Nanobody design against a nucleoside 2-deoxyribosyltransferase

Our target is a nucleoside 2-deoxyribosyltransferase from Pseudomonadota, an enzyme of the kind that transfers deoxyribose between nucleobases. The sequence may cover just one domain.

Target sequence: MRRIYLAGPMTGLPQLNFPAFHAEAARLRALGYDVVNPAELNPNPNTSWQTCMRVDIRELVTCDAVAMLPGWTSSHGATLEHACAVQCGMEVVLASNILSPRQELGAERAEVCHA

Starting nanobody: QVQLQESGGGLVQAGGSLRLSCAASGRPISSYIMGWYRQAPGKERELVATIFTNGATLYADSVRGRFTIARDNAKNTVYLQMNSLNPEDTAVYYCNALDPDAPRGDPNDYWGQGTQVTVSS

Folding the sequences together gives this model.
């Protein structure tokens, strides 16, 4: 995986949970991943849930993987994004399980291509 | 401002069924994304079923095929039909209404008080 979308709860949380999104984006970027952070896509709290969701889904489908933040099972938006990612054949992971630096695709691709 | 009241919880043996109701007042439920959540002791609240404004539904993997969400706009009520219940379904069940047109920074979702479901082995 190379380009990662962050999914997690925002509605009803202090500051729309933006600090958690920004912290996780920074952590994953330090590991070498290209991160799509919805708190950066939709920074204005006056934007409606549905308008934000349209922007978010557009960016989600450009990603290789979705990383689920803590509490995602309690969010209409994150649950919808999870279902979308699954049906589009994207990699689905818990964000907390991404601990290793991004690996170069060339080395991985060479081993896979032996057959 | 919509107000939500759940009912229909209770004690049931494993393999049994229950139907929960969420009666709404103040606003038509047709304008909201309606959801059922559950919270077991010591666990985080989780979304188990959603019905969107256009009638589309979405289920948590743990309940897919066993639970059905439905709404009756005329009665302003959302239902959760729960079949093939097991002890892991024991929780307080909450109804939620999310206004998809409201600003995210404003109050845009509303909760009922919860109804207890207990599934005995």

Numbering runs sequentially along each chain, with no antibody scheme applied. The site on the target combines helical residues, including Trp49, Gln50, Cys52, His76, Thr79, Leu80 and Ala83, with loops bearing Thr11, Leu16 and the stretch from Asn42 to Ser48. The nanobody brings its framework and all three binding loops, or CDRs, to this surface, with CDR3 lying along the target's Asn42 to Gln50.

Every structure here is a prediction, and every effect on binding is computed from those structures rather than measured. Each mutant is built on the reference, the best design so far, and compared with it. We begin with the starting nanobody in that role.

Leu58Ile, in CDR2, underperforms in silico. The leucine rests against the target's Thr79, Leu80 and Ala83, whereas isoleucine only grazes Leu80. The two are equally hydrophobic and the same size, so shape is the likely issue: isoleucine branches closer to the backbone and appears to cover this helix less well.

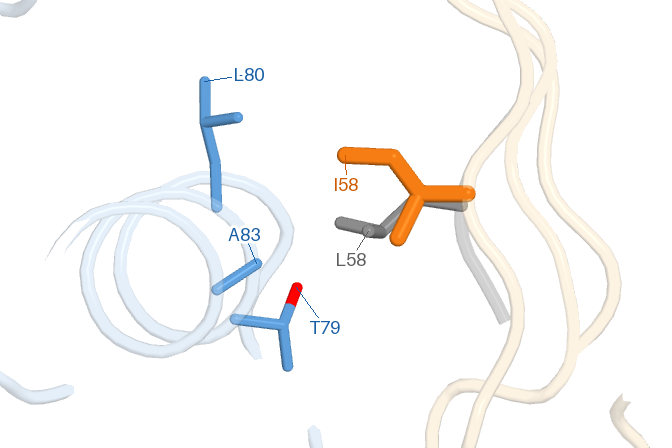
Leu58Ile beside Thr79, Leu80 and Ala83, with the old side chain gray, the new one orange and the target's residues blue. Each close-up shows one of several predicted models, with close polar atoms joined by dashes; the text counts only contacts that most of the models share.

Leu98Phe/Arg104Gly, both in CDR3, underperforms by a wide margin, and no reliable complex is predicted. In the reference, Leu98 lies against the target's Trp49 and His76. Arg104 touches the target's Leu16, Trp49 and Cys52, hydrogen-bonds to the backbone of Asn42, Asn44 and Thr47, and pairs its own main chain with Pro45 and Thr47. Glycine removes that whole side chain, but we cannot separate this from the effect of phenylalanine.

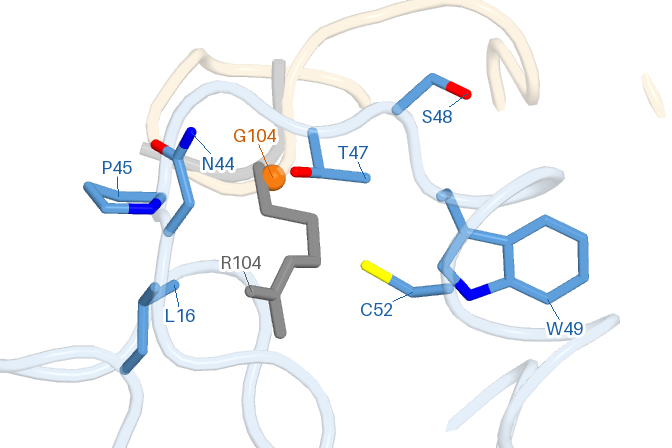
Arg104Gly with the target's Leu16, Pro45, Thr47, Trp49 and Cys52.

With Leu98Tyr/Arg104His, the design again underperforms heavily in silico, without a trustworthy binding mode. Histidine can form hydrogen bonds but lacks arginine's reach toward the target loop, and tyrosine needs more room than leucine beside the target's Trp49 and His76. Either could be responsible.

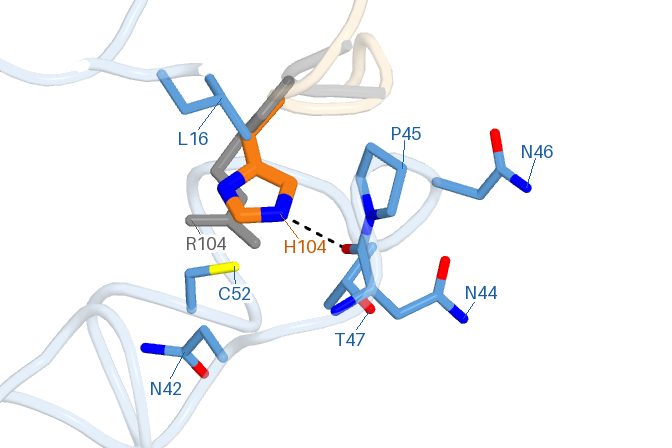
Arg104His with the target's Leu16, Asn42, Asn44 and Thr47.

Ile33Tyr/Pro103Ser also greatly underperforms, and its placement on the target is uncertain. Ile33, in CDR1, normally touches the target's Trp49 and His76, while Pro103, in CDR3, meets Asn46. A large ring might crowd the former spot, and serine might loosen a loop that proline stiffens.

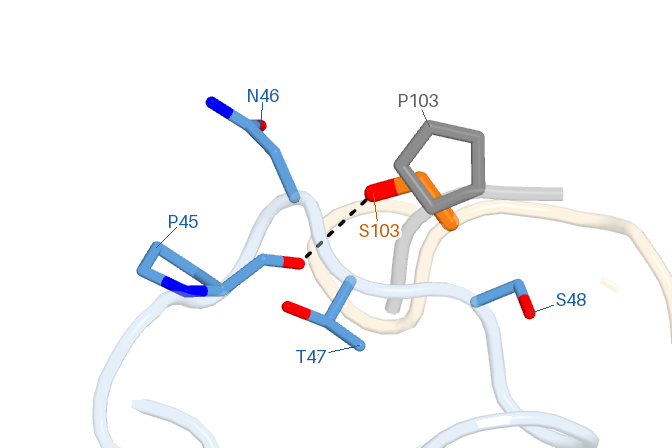
Pro103Ser near the target's Pro45, Asn46, Thr47 and Ser48.

Leu58Phe/Arg104Lys underperforms the reference in silico. Phenylalanine keeps leucine's contacts with the target's Thr79, Leu80 and Ala83. Lysine retains much of arginine's network, but loses the target's Trp49 and the side-chain bonds to the Asn44 and Thr47 backbone. The framework gains hydrogen bonds, while the binder's Ile33, Leu47 and Thr50 lose contacts with the target's His76. Lysine's amine may be a poor substitute for arginine's broad guanidinium group, though neither change is isolated here.

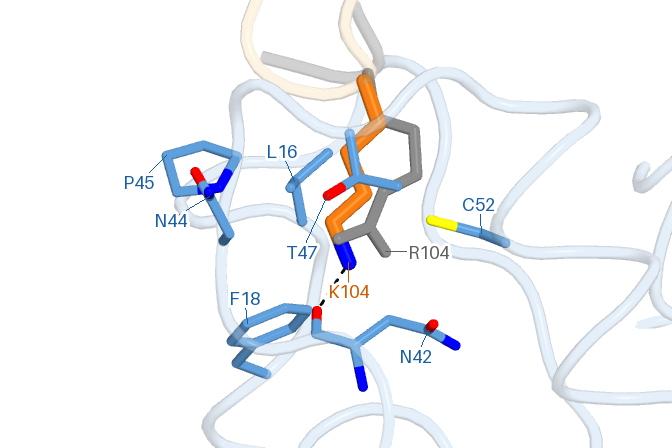
Arg104Lys among the target's Leu16, Asn42, Asn44, Pro45 and Cys52.

Leu98Lys, on its own, underperforms too. Lysine preserves leucine's contacts with the target's Trp49 and His76 and adds a hydrogen bond to Thr11, while the binder's Arg104 gains contacts with the target's Thr11 and Asn42. The contacts therefore don't explain the result. Partly burying a charge may cost more than the new bond returns.

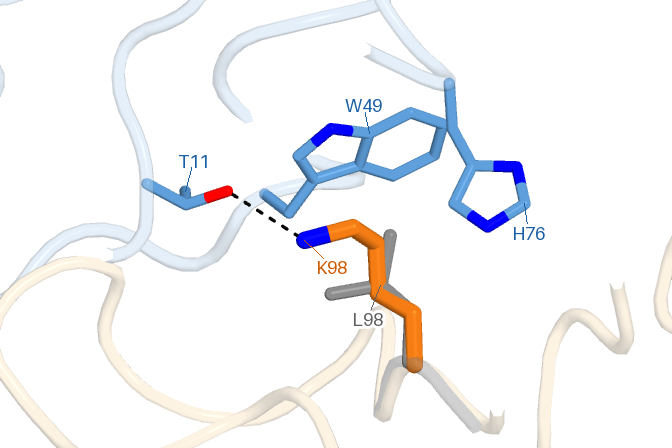
Leu98Lys with the target's Thr11, Trp49 and His76.

For Ala102Tyr/Arg104Asn, the computed result is a severe underperformance, with no dependable pose. Ala102, in CDR3, only brushes the target's Thr47, Ser48 and Trp49. Tyrosine adds considerable bulk there, while asparagine is probably too short to reproduce the bonds of the binder's Arg104. Their shares in the loss are unknown.

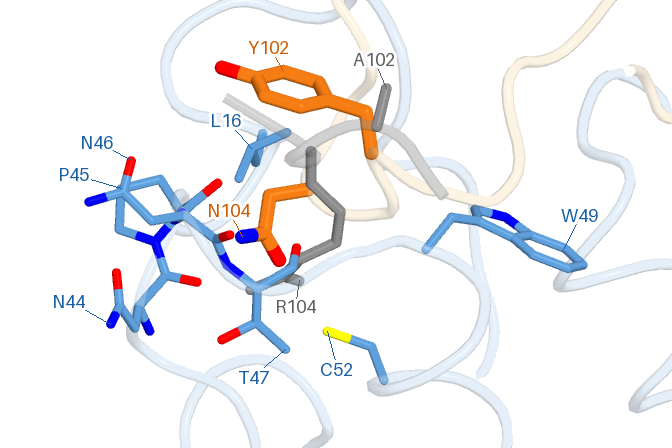
Ala102Tyr/Arg104Asn laid onto the earlier design's pose, near the target's Leu16, Pro45, Thr47 and Trp49.

Gly105Pro underperforms drastically in silico and yields no convincing complex. This CDR3 glycine makes a main-chain hydrogen bond with the target's Pro45. Proline has no amide hydrogen to donate and tightly restricts the backbone, so it plausibly disrupts the loop shape that glycine allows.

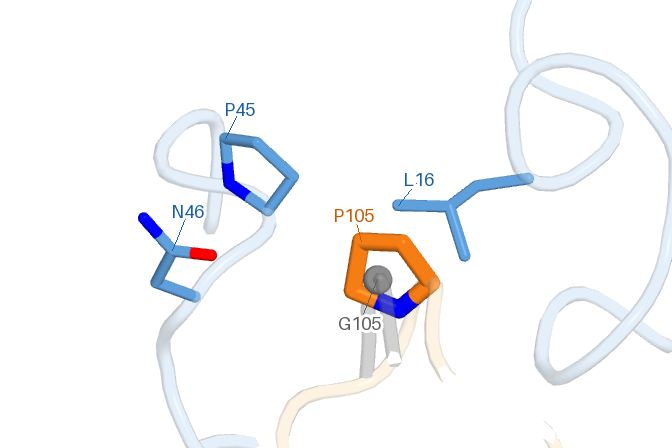
Gly105Pro beside the target's Leu16, Pro45 and Asn46.

Arg104Thr underperforms the reference. Threonine keeps the main-chain pairing with the target's Pro45 and Thr47 and still touches Trp49 and Cys52, but it no longer reaches Leu16, Asn42 or Asn44. Elsewhere, the binder's Ala102 gains a backbone bond to the target's Trp49, and its Leu58 loses touch with Leu80. This single change suggests that arginine's long reach contributes something the main chain cannot supply.

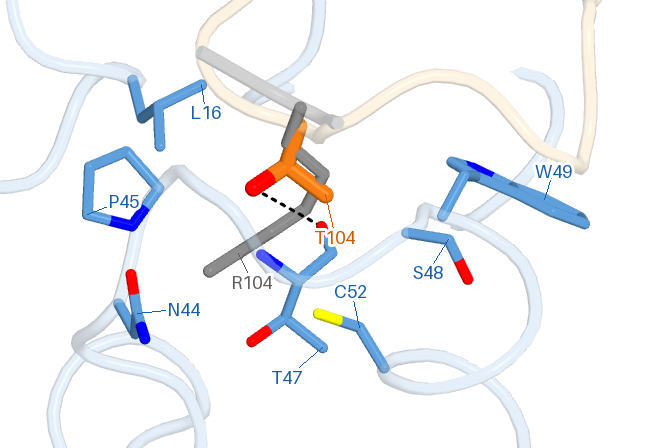
Arg104Thr with the target's Leu16, Asn44, Thr47, Trp49 and Cys52.

Asn108Ile, in CDR3, outperforms in silico and becomes the reference. Where asparagine merely skimmed the target's Thr11 and Trp49, isoleucine settles against both. A nonpolar side chain probably suits the threonine methyl group and tryptophan ring better than an amide does. The binder's Ala102 also gains a backbone bond to the target's Trp49, and Arg104 a contact with Asn42. The gain comes even though the binder's Ile33 and Thr50 let go of the target's His76.

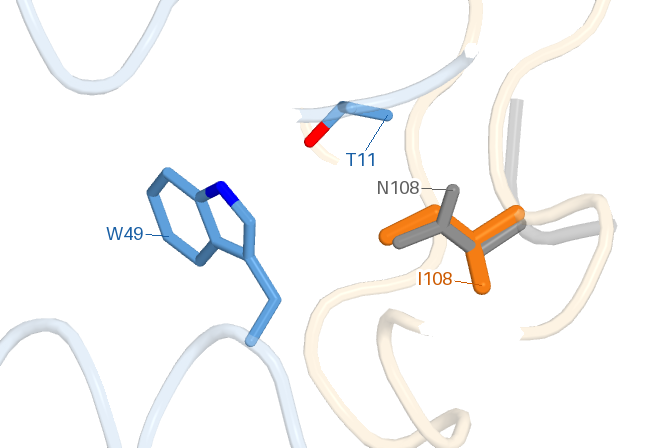
Asn108Ile next to the target's Thr11 and Trp49.

Asp106Gly outperforms this new reference and is carried forward alongside Ile108. Neither aspartate nor glycine at this CDR3 position makes a lasting contact with the target, but the nearby Arg104 recovers its hydrogen bond to the backbone of the target's Asn44. The benefit appears indirect, perhaps from removing a charge or letting the loop turn more easily.

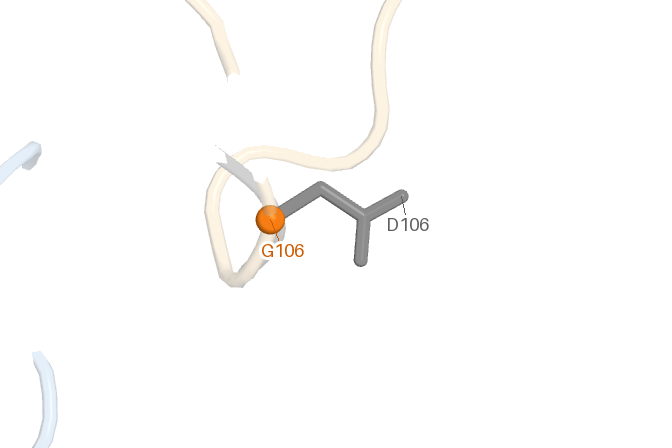
Asp106Gly, with no target residue close enough to be drawn.

Gly105Trp underperforms sharply in silico. Tryptophan keeps glycine's backbone bond with the target's Pro45, lies against Leu16, Pro45 and Asn46, and adds hydrogen bonds, while the binder's Arg104 loses its bond to the target's Asn44. A richer set of contacts thus accompanies a much poorer prediction. Taken with the proline mutant, this suggests that the loop needs glycine's small size or backbone freedom.

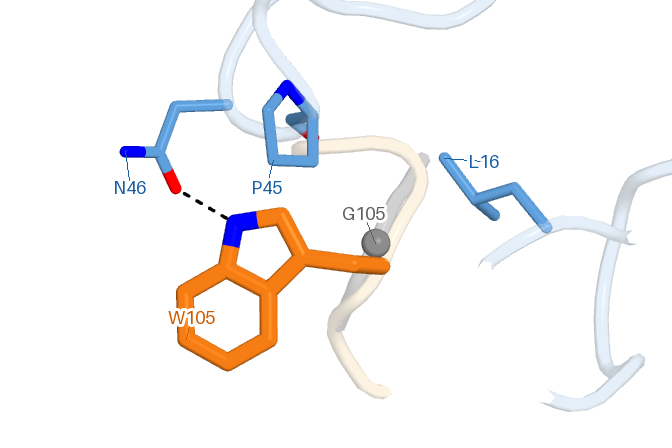
Gly105Trp with the target's Leu16, Pro45 and Asn46.

Leu98Val/Ala102Gly underperforms by a long way, and the prediction settles on no credible pose. Valine shortens the side chain facing the target's Trp49 and His76. Glycine could in principle retain alanine's backbone bond with Trp49, but it makes the loop more flexible. We cannot tell which matters more.

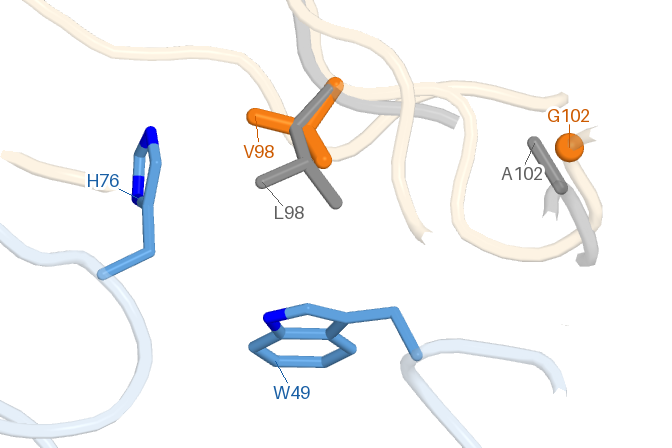
Leu98Val/Ala102Gly laid onto the earlier design's pose, beside the target's Trp49 and His76.

Gly35Gln, in CDR1, strongly underperforms in silico. Like glycine, glutamine makes only glancing contact with the target's His76. Around it, however, the binder's Ile33 loses the target's Trp49, and the framework Tyr37 loses both its packing and its hydrogen bond with Ser74. A new bond from the binder's Asp109 to the target's His76 does not compensate. The long side chain seems to unsettle its neighbors.

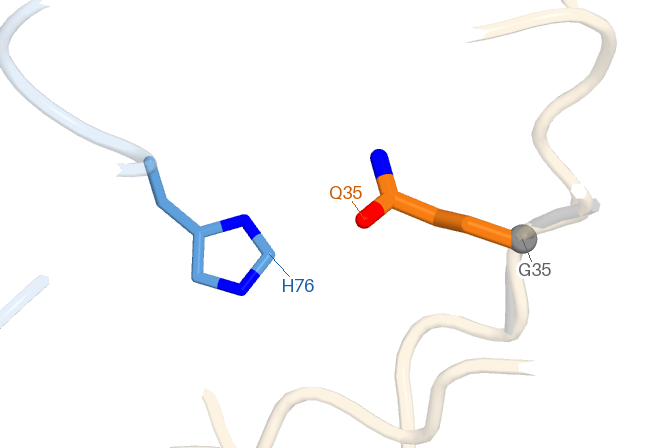
Gly35Gln near the target's His76, with the old binder laid onto the new pose.

Gly35Ala/Asp109Glu outperforms in silico, and both changes join the reference. Alanine still only skims the target's His76. In CDR3, Asp109 has no steady contact by this stage, and the longer glutamate just reaches the target's Thr11 and His76. The binder's Arg104 gains the target's Phe18 but gives up its bond to Asn44, and Tyr37 loses its bond to His76. A subtle adjustment of fit is plausible, but these light contacts explain little, and neither change can take the credit alone.

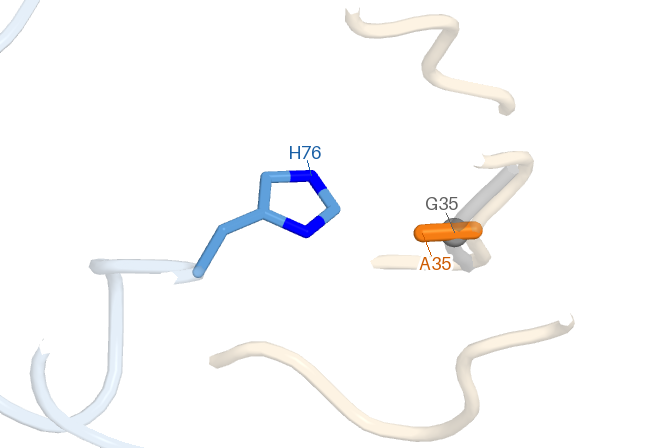
Gly35Ala near the target's His76.

Leu98Pro/Pro103Lys underperforms enormously, leaving no reliable model of the complex. It introduces a backbone constraint where leucine meets the target's Trp49 and His76, and removes one where proline meets Asn46. Either change could reshape CDR3.

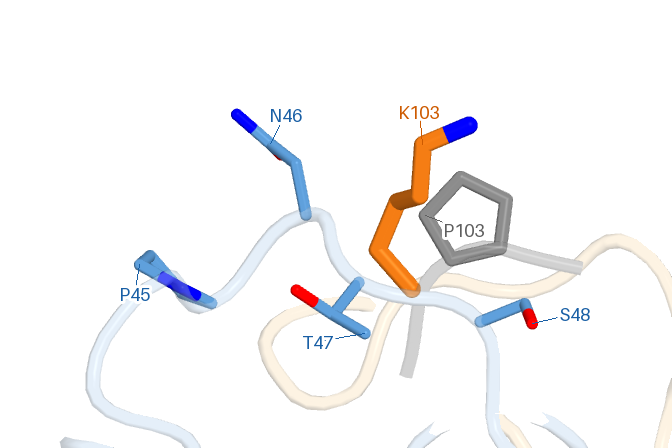
Pro103Lys near the target's Pro45, Asn46, Thr47 and Ser48.

Ala102Phe underperforms in silico. Alanine's backbone bond to the target's Trp49 disappears, and phenylalanine offers only faint contact with Ser48 and Trp49 in exchange. The binder's Arg104 also loses the target's Phe18, although Tyr37 regains its bond to His76. The ring apparently disturbs the main-chain fit without finding a surface of its own.

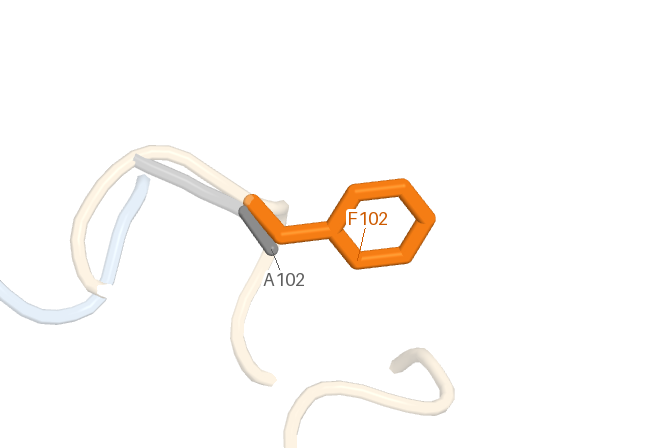
Ala102Phe, with no target residue near enough to appear.

With Leu98Trp, the design underperforms by a large margin. Tryptophan maintains leucine's contacts with the target's Trp49 and His76 and extends to Thr11, while the binder's Arg104 trades its contact with the target's Phe18 for the bond to Asn44. These contacts hardly account for so large a drop. Together with the lysine mutant, the result suggests a space suited to a medium-sized nonpolar residue.

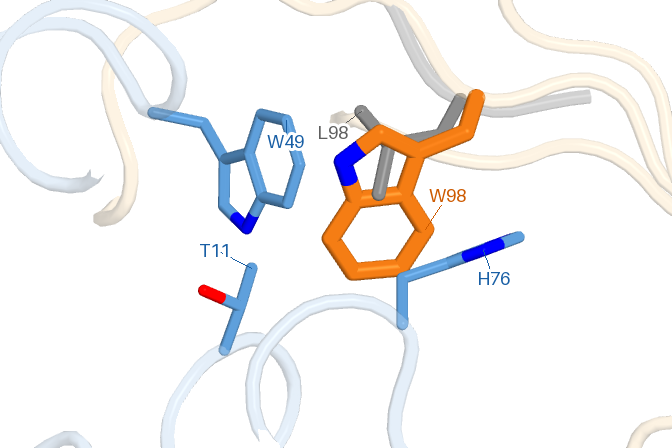
Leu98Trp with the target's Thr11, Trp49 and His76.

Pro103Thr underperforms the reference in silico. Threonine touches the target's Asn46 just as proline does, but the neighboring Arg104 shifts, losing the target's Phe18 while gaining Thr11 and the bond to Asn44. Proline's value may lie in holding the loop, and with it the arginine, in position.

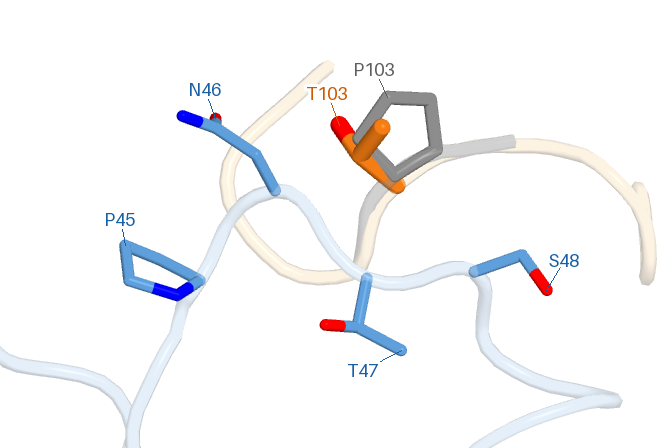
Pro103Thr beside the target's Pro45, Asn46, Thr47 and Ser48.

The best design overall is therefore Gly35Ala/Asp106Gly/Asn108Ile/Asp109Glu. It far outperforms the starting nanobody in silico and has a confidently predicted interface, though whether it really binds is unknown.

Final nanobody: QVQLQESGGGLVQAGGSLRLSCAASGRPISSYIMAWYRQAPGKERELVATIFTNGATLYADSVRGRFTIARDNAKNTVYLQMNSLNPEDTAVYYCNALDPDAPRGGPIEYWGQGTQVTVSS

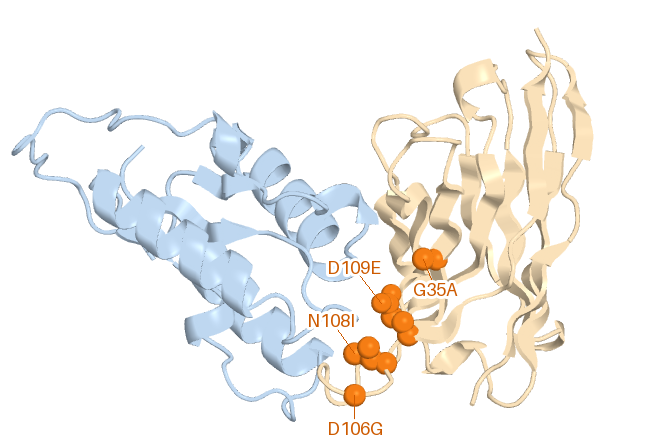
The whole final complex, with the target pale blue, the binder pale orange and the side chains that differ from the start as orange spheres.

So what does this target want? The predictions favor a CDR3 whose main chain hydrogen-bonds along the target, with the binder's Pro100, Ala102, Arg104 and Gly105 meeting the target's Gln50, Trp49, Thr47 and Pro45, respectively. They favor a long arginine at 104, reaching the target's Leu16, Phe18, Asn42 and Cys52, flanked by a rigid proline at 103 and glycine at 105. Small residues suit binder positions 102 and 106.

Around the target's Trp49, the predictions favor medium-sized aliphatic side chains, namely the binder's Ile33, Leu98 and Ile108. Along the target's Leu80 and Ala83, they prefer leucine to isoleucine at binder position 58. The binder's Tyr37, Leu47, Phe52 and Asn96 complete the interface at the target's Ser74, Thr73, Leu80 and His76, respectively, but remain untested. Alanine at binder position 35 and glutamate at 109 are supported only as a pair.

In the binder, the predictions argue against shortening Arg104, replacing Pro103 or Gly105, putting a charge or a large ring at 98, and adding bulk at 35 or 102. Extra contacts alone are a poor guide on this surface, where the favored designs combine snug nonpolar packing with a loop backbone that fits the target's own.